Side-chain replacements in an antibody Fv modeled against a RelE/ParE family toxin

The target is a type II toxin-antitoxin system toxin of the RelE/ParE family, from an unclassified Sulfurimonas.

Target sequence, possibly one domain of the protein: MRVVATPLFTEQLKALLLTIADSDPEEAKRFKLYLDTILLNLPSKAQKYKPSIYFGDTEVRDIEHQGCTIPFYYDRAGAALVLLGIIDNRV

The site is a largely helical surface mixing charged, aromatic and aliphatic side chains, bordered by strand and loop residues. The binder is an Fv of heavy (HC) and light (LC) chain variable domains.

Starting Fv: VH: EVQLVESGGGLVRPGRSLRLSCTVSGFLLRFFDVSWVRQAPGKGLEWISFIRTKSRGGTKEYAASVKGRFTISRDDSKNIAYLQMNSLKTEDTAVYYCTRAYTDKVGDDDYHFIDVWGQGTTVTVSS VL: DIQMTQSPSSLSASVGDRVTITCRTSQDIDNWLAWYQQKPGKAPKLLIFDATALETGVPSRFSGSGSGTVFTLTISSLQPEDFAAYYCQQVEEPPYTFGQGTRLEIK

Numbering is sequential along each chain, not by an antibody scheme, and residues without HC or LC belong to the target. All structures here are models, and every effect on binding is predicted from them rather than measured. Each mutant is built on and compared with the current lead, initially the starting Fv.

1. The first mutant pairs HC Phe31→Leu, at a CDR-H1 ring touching Gly67, Asn89 and Arg90, with LC Phe49→Arg, at a framework ring against Leu33, Tyr34 and Thr37. Computed binding goes down. HC Leu31 only grazes the target, while LC Arg49 stays on its patch and hydrogen-bonds to Thr37. That largely nonpolar patch may suit a ring better than a charge.

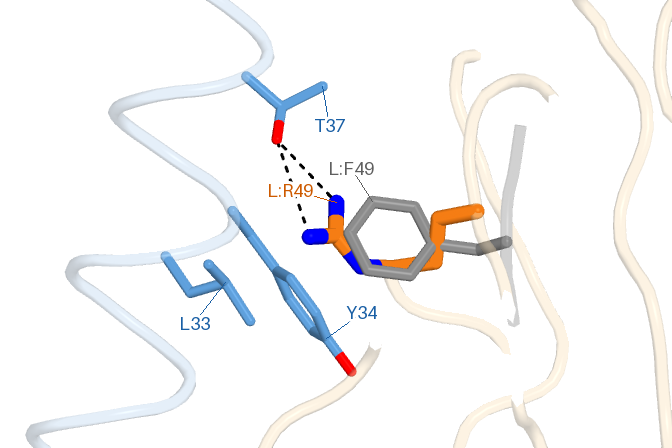
LC Phe49→Arg beside Leu33, Tyr34 and Thr37, with the old side chain gray, the new one orange and target residues blue. In every panel, a dashed line is a polar contact in that particular model; only those that persist from model to model count as bonds in the text.

2. HC Gly107→Trp and HC Val116→Ala alter CDR-H3 residues that skim Lys48 and Arg30, respectively; LC Glu55→Asp shortens a CDR-L2 hydrogen-bond partner of Tyr34. Computed binding goes down sharply, and the Fv cannot be placed reliably. Aspartate might fall short of Tyr34, or tryptophan might crowd the loop.

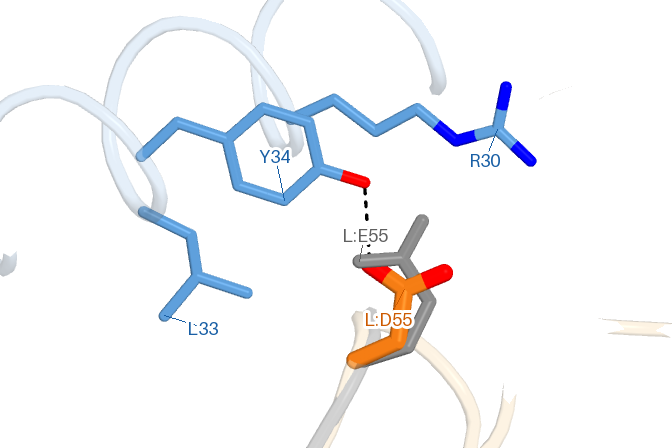
LC Glu55→Asp with Arg30, Leu33 and Tyr34.

3. HC Asp104, salt-bridged to Lys45, is changed (Asp104→Gly), along with HC Asp108→Trp and LC Leu54→Ile at residues making little or no contact. The pose shifts and computed binding goes down. HC Trp108 reaches Tyr49, but HC Gly104 merely brushes Glu64 and His65. Losing that side chain plausibly loosens CDR-H3.

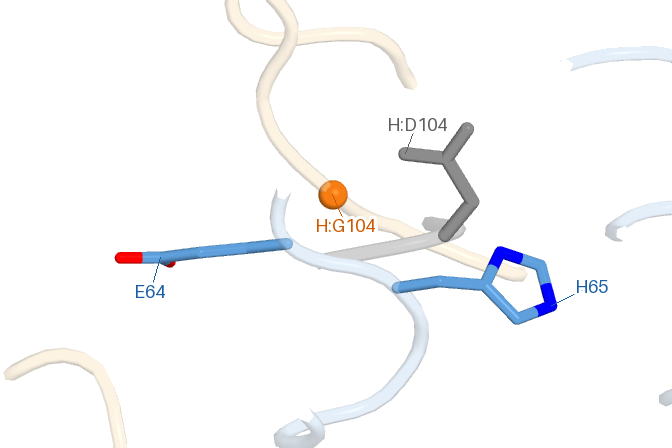
HC Asp104→Gly near Glu64 and His65, with the old binder laid onto the new pose.

4. HC Phe27→Leu and LC Trp32→Tyr replace rings that graze Glu27 and Lys45, respectively, and LC Glu55→Leu replaces a polar partner of Tyr34. Computed binding goes down. LC Tyr32 gains a hydrogen bond to Lys45, whereas LC Leu55 lies against Tyr34 without one, suggesting that packing alone serves less well there.

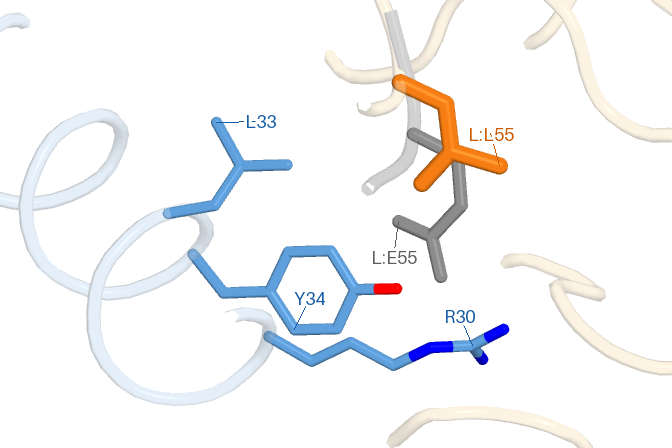
LC Glu55→Leu with Arg30, Leu33 and Tyr34.

5. HC Phe31→Glu removes the ring against Gly67, Asn89 and Arg90, and HC Lys105→Ser shortens a residue just reaching Tyr49. Computed binding is essentially unchanged. HC Glu31 retains only Arg90, while salt bridges appear from HC Asp108 to Lys50 and LC Glu55 to Arg30. The ring may be dispensable, or these gains may offset its loss.

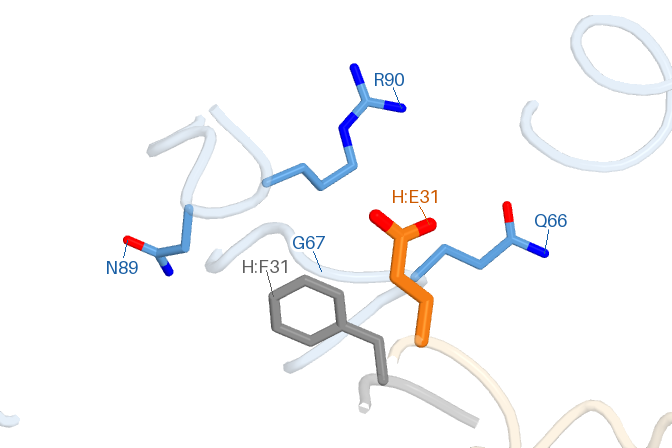
HC Phe31→Glu with Gln66, Gly67, Asn89 and Arg90.

6. HC Tyr102→Pro and HC Asp115→Tyr both change CDR-H3 neighbors of Tyr34. The former also contacts Gln66 and hydrogen-bonds to His65; the latter hydrogen-bonds to Tyr34 itself. With this pair, computed binding goes down. HC Pro102 has no lasting contact, and HC Tyr115 touches Arg30 and Tyr34 without the bond. Either loss could be responsible.

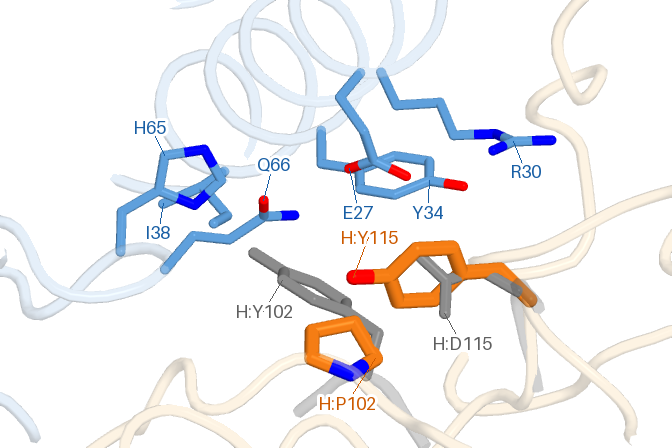
HC Tyr102→Pro and HC Asp115→Tyr with Glu27, Arg30, Tyr34, Ile38, His65 and Gln66.

7. HC Arg100, salt-bridged to Glu27 though close to the like-charged Arg30, undergoes Arg100→Ile, while HC Tyr102→Phe removes the hydroxyl from the ring bonded to His65. Computed binding goes down steeply, with no dependable model of the complex. Isoleucine cannot pair with Glu27, a plausible but unisolated cause.

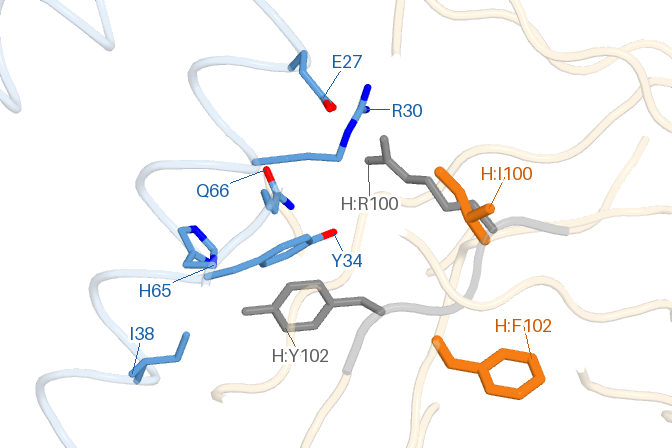
HC Arg100→Ile and HC Tyr102→Phe, laid onto the earlier pose, with Glu27, Arg30, Tyr34, Ile38, His65 and Gln66.

8. HC Phe27→Asp changes the ring skimming Glu27, and LC Thr56→Pro a CDR-L2 residue resting on Lys29, Arg30 and Leu33. Computed binding goes down. LC Pro56 keeps those neighbors and HC Asp27 forms a salt bridge with Arg90, but HC Leu28 and HC Phe32 lose target contacts. The removed ring may help shape CDR-H1.

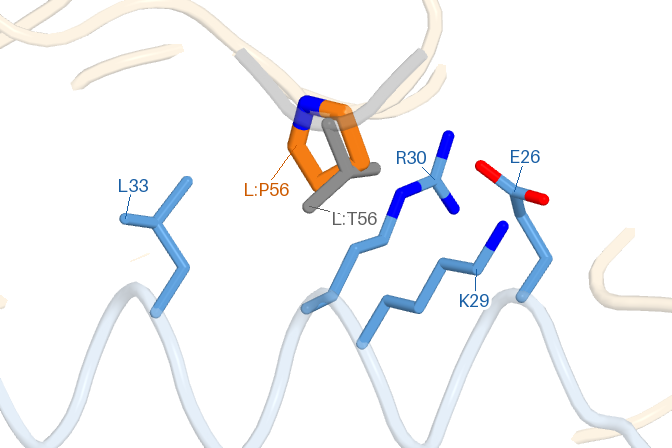
LC Thr56→Pro with Glu26, Lys29, Arg30 and Leu33.

9. This mutant combines HC Asp104→Leu, at the partner of Lys45; HC Val106→Tyr, at a residue against Lys45, Lys48 and Tyr49; and LC Glu55→Gln, beside Tyr34. Computed binding goes up, and it becomes the current lead. HC Leu104 settles on Thr37 and Ile38. HC Tyr106 covers Ile38, Asn41, Lys45 and Tyr49 and hydrogen-bonds to Asn41, while LC Gln55 preserves the bond to Tyr34. Burying the helix around Ile38 probably outweighs the lost salt bridge, although the replacements share the credit.

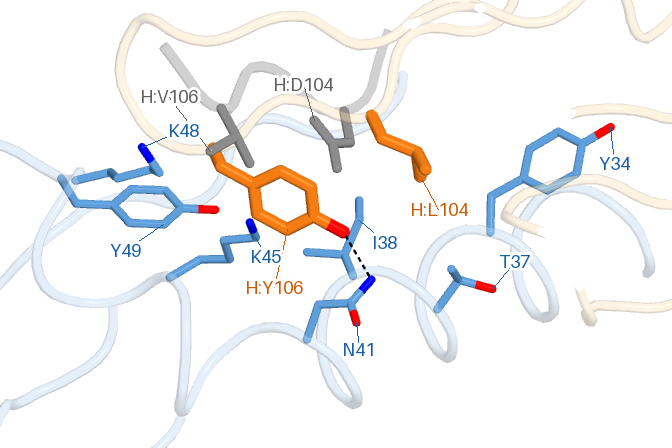
HC Asp104→Leu and HC Val106→Tyr with Tyr34, Thr37, Ile38, Asn41, Lys45, Lys48 and Tyr49.

10. LC Gln55→His changes the partner of Tyr34, accompanied by HC Ala101→Val and LC Val91→Thr at positions without steady target contact. Computed binding goes up, and all three are carried forward. LC His55 keeps the hydrogen bond and also meets Arg30; HC Leu104 extends to Tyr34, though HC Tyr102 loses its bond to His65. The other two still make no steady contact but could adjust the loops.

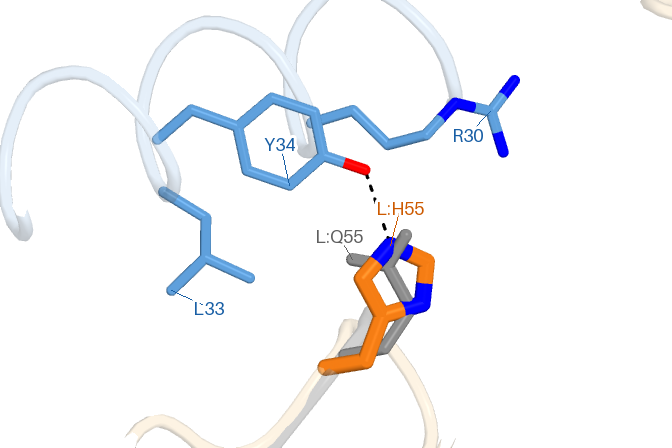
LC Gln55→His with Arg30, Leu33 and Tyr34.

11. HC Arg100→Thr replaces the partner of Glu27, HC Gly107→Arg a residue skimming Lys48 and Tyr49, and HC Phe113→Tyr a ring on Tyr34. Computed binding goes down greatly, and the arrangement of the complex is uncertain. The Glu27 salt bridge is again impossible, and a new positive charge near Lys48 may add repulsion.

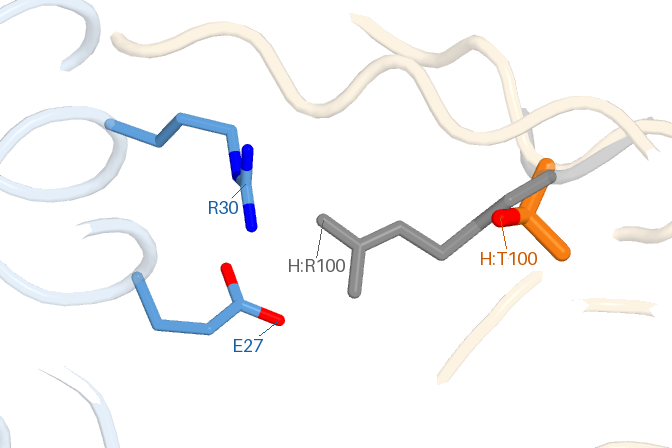
HC Arg100→Thr, laid onto the earlier pose, with Glu27 and Arg30.

12. HC Leu104→Ile alters the residue spanning Tyr34, Thr37 and Ile38. With it come HC Asp115→Asn, bonded to Tyr34, and LC Leu54→Val, grazing Leu33. Computed binding goes down by a wide margin. The latter two keep their contacts, but HC Ile104 holds only Ile38, and HC Tyr106 leaves Ile38 and Asn41. Branching next to the backbone may fit poorly here.

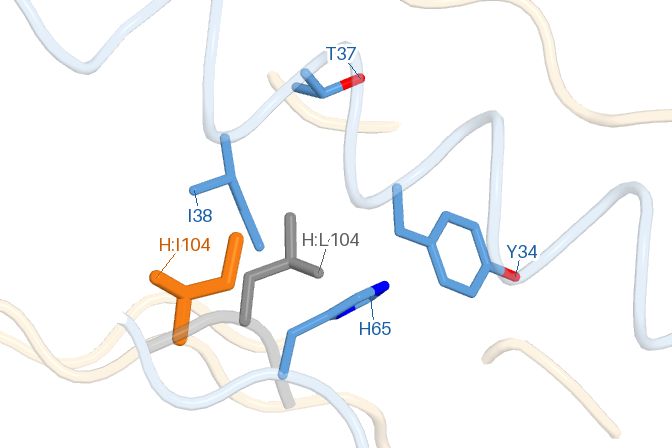
HC Leu104→Ile with Tyr34, Thr37, Ile38 and His65.

13. HC Leu104→Ile is now paired with HC Phe113→Tyr; both old residues touch Tyr34. Again computed binding goes down sharply. Neither new side chain maintains contact, and HC Tyr102 parts from His65 and Gln66. The repeat strengthens the case against isoleucine, though the added hydroxyl may also disturb packing.

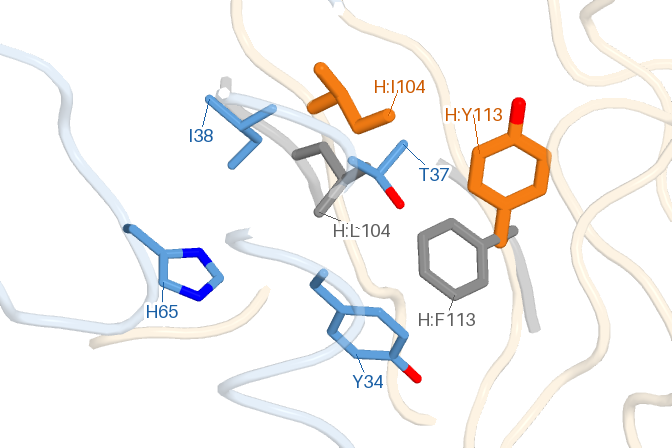
HC Leu104→Ile and HC Phe113→Tyr with Tyr34, Thr37, Ile38 and His65.

14. HC Arg100→Leu, HC Tyr106→Leu and HC Asp108→Gln replace polar partners of Glu27, Asn41 and Lys50, respectively. Computed binding goes down steeply, and no trustworthy placement emerges. Two salt bridges and a hydrogen bond are forfeited together. All three mutants lacking HC Arg100 share this result, which implicates the arginine without isolating it.

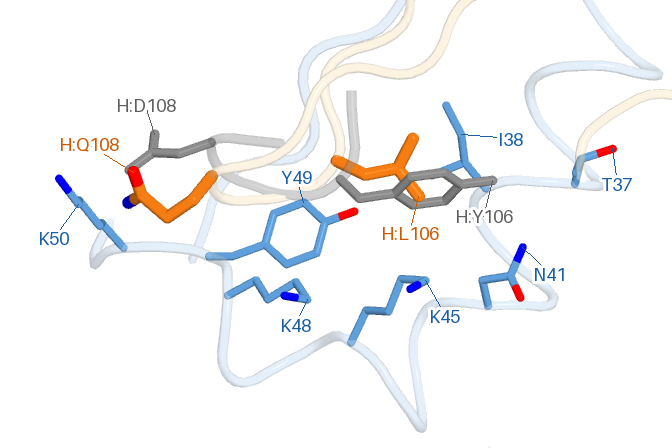
HC Tyr106→Leu and HC Asp108→Gln, laid onto the earlier pose, with Thr37, Ile38, Asn41, Lys45, Lys48, Tyr49 and Lys50.

15. HC His112→Lys changes a CDR-H3 residue with no steady contact, and LC His55→Gln restores glutamine where histidine meets Arg30 and Tyr34. Computed binding goes up, making this the current lead. LC Gln55 keeps the Tyr34 bond, HC Lys112 remains off the target, and the HC Val2 backbone bonds to Asp24. These small differences do not clearly explain the gain.

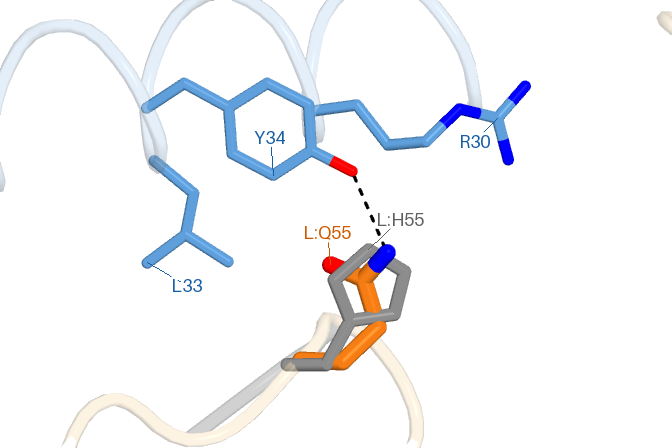
LC His55→Gln with Arg30, Leu33 and Tyr34.

16. HC Tyr102→Gln removes the ring on Tyr34, His65 and Gln66, and HC Tyr106→Asp the ring on Ile38, Asn41 and Lys45; LC Ala53→Ser lies just beside Thr37. Computed binding goes down. HC Asp106 bonds to Asn41 and forms a salt bridge with Lys45 but leaves Ile38, while HC Gln102 loses His65. Polar contacts apparently do not make up for the aromatic coverage.

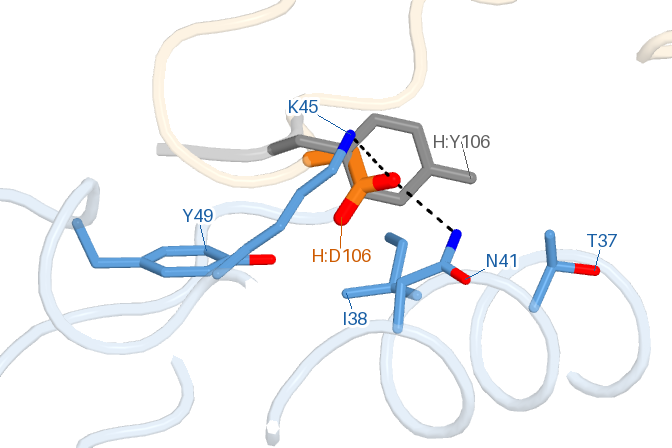
HC Tyr106→Asp with Thr37, Ile38, Asn41, Lys45 and Tyr49.

17. HC Tyr106→Phe deletes the hydroxyl of the residue bonded to Asn41. It accompanies HC Gly107→Asp, near Lys48 and Tyr49, and LC Thr56→Arg, on Lys29, Arg30 and Leu33. Computed binding goes down markedly. HC Phe106 trades Ile38 and Asn41 for Lys48 and Tyr49, HC Asp107 touches Lys50, and HC Leu104 loses Tyr34 and Thr37. LC Arg56 pairs with Glu26 but approaches the positive Lys29. The hydroxyl may hold the loop on the helix, though either other replacement could contribute.

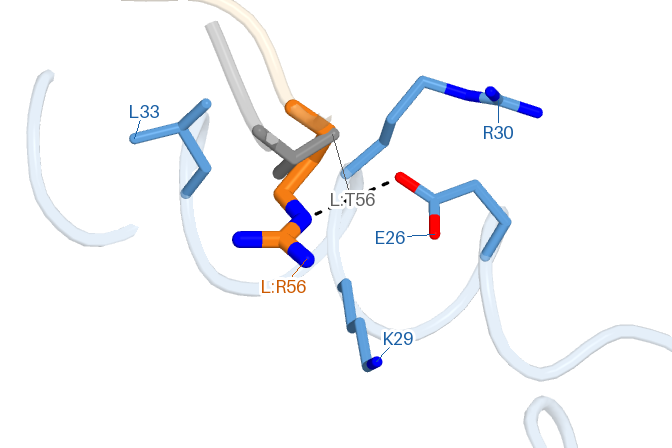
LC Thr56→Arg with Glu26, Lys29, Arg30 and Leu33.

Mutant 15 is the best design overall, with computed binding far above the start and a confidently modeled interface. It carries HC Ala101→Val, Asp104→Leu, Val106→Tyr and His112→Lys, plus LC Glu55→Gln and Val91→Thr.

Final Fv: VH: EVQLVESGGGLVRPGRSLRLSCTVSGFLLRFFDVSWVRQAPGKGLEWISFIRTKSRGGTKEYAASVKGRFTISRDDSKNIAYLQMNSLKTEDTAVYYCTRVYTLKYGDDDYKFIDVWGQGTTVTVSS VL: DIQMTQSPSSLSASVGDRVTITCRTSQDIDNWLAWYQQKPGKAPKLLIFDATALQTGVPSRFSGSGSGTVFTLTISSLQPEDFAAYYCQQTEEPPYTFGQGTRLEIK

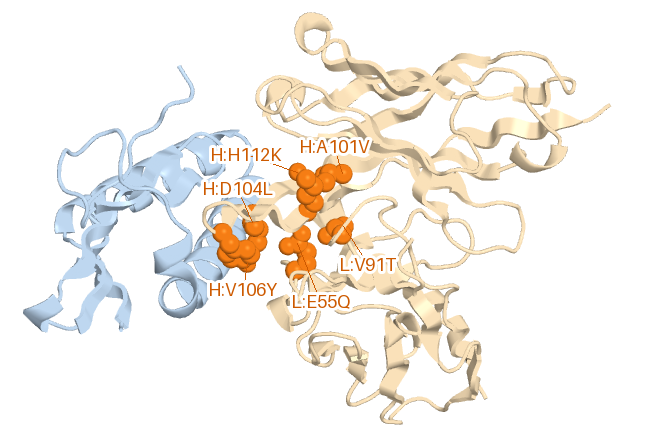
The whole final complex, with the target pale blue, the binder pale orange and side chains that differ from the start as orange spheres.

For this target, the predictions favor surrounding Tyr34 with rings (HC Tyr102, HC Phe113, LC Phe49) and hydrogen-bond partners (HC Asp115, and glutamine or histidine at LC 55). Further along the helix, they favor leucine at HC 104 over Thr37 and Ile38, and tyrosine at HC 106, whose ring covers Ile38 and whose hydroxyl can reach Asn41. They also favor keeping HC Arg100 opposite Glu27, threonine at LC 56 and the flexible HC Gly107, while HC 31 appears more permissive.

Although no replacement is tested alone, the predictions argue against uncharged residues at HC 100, isoleucine or glycine at HC 104, removing the tyrosines at HC 102 and 106, and gaining peripheral salt bridges at the expense of packing on the helix.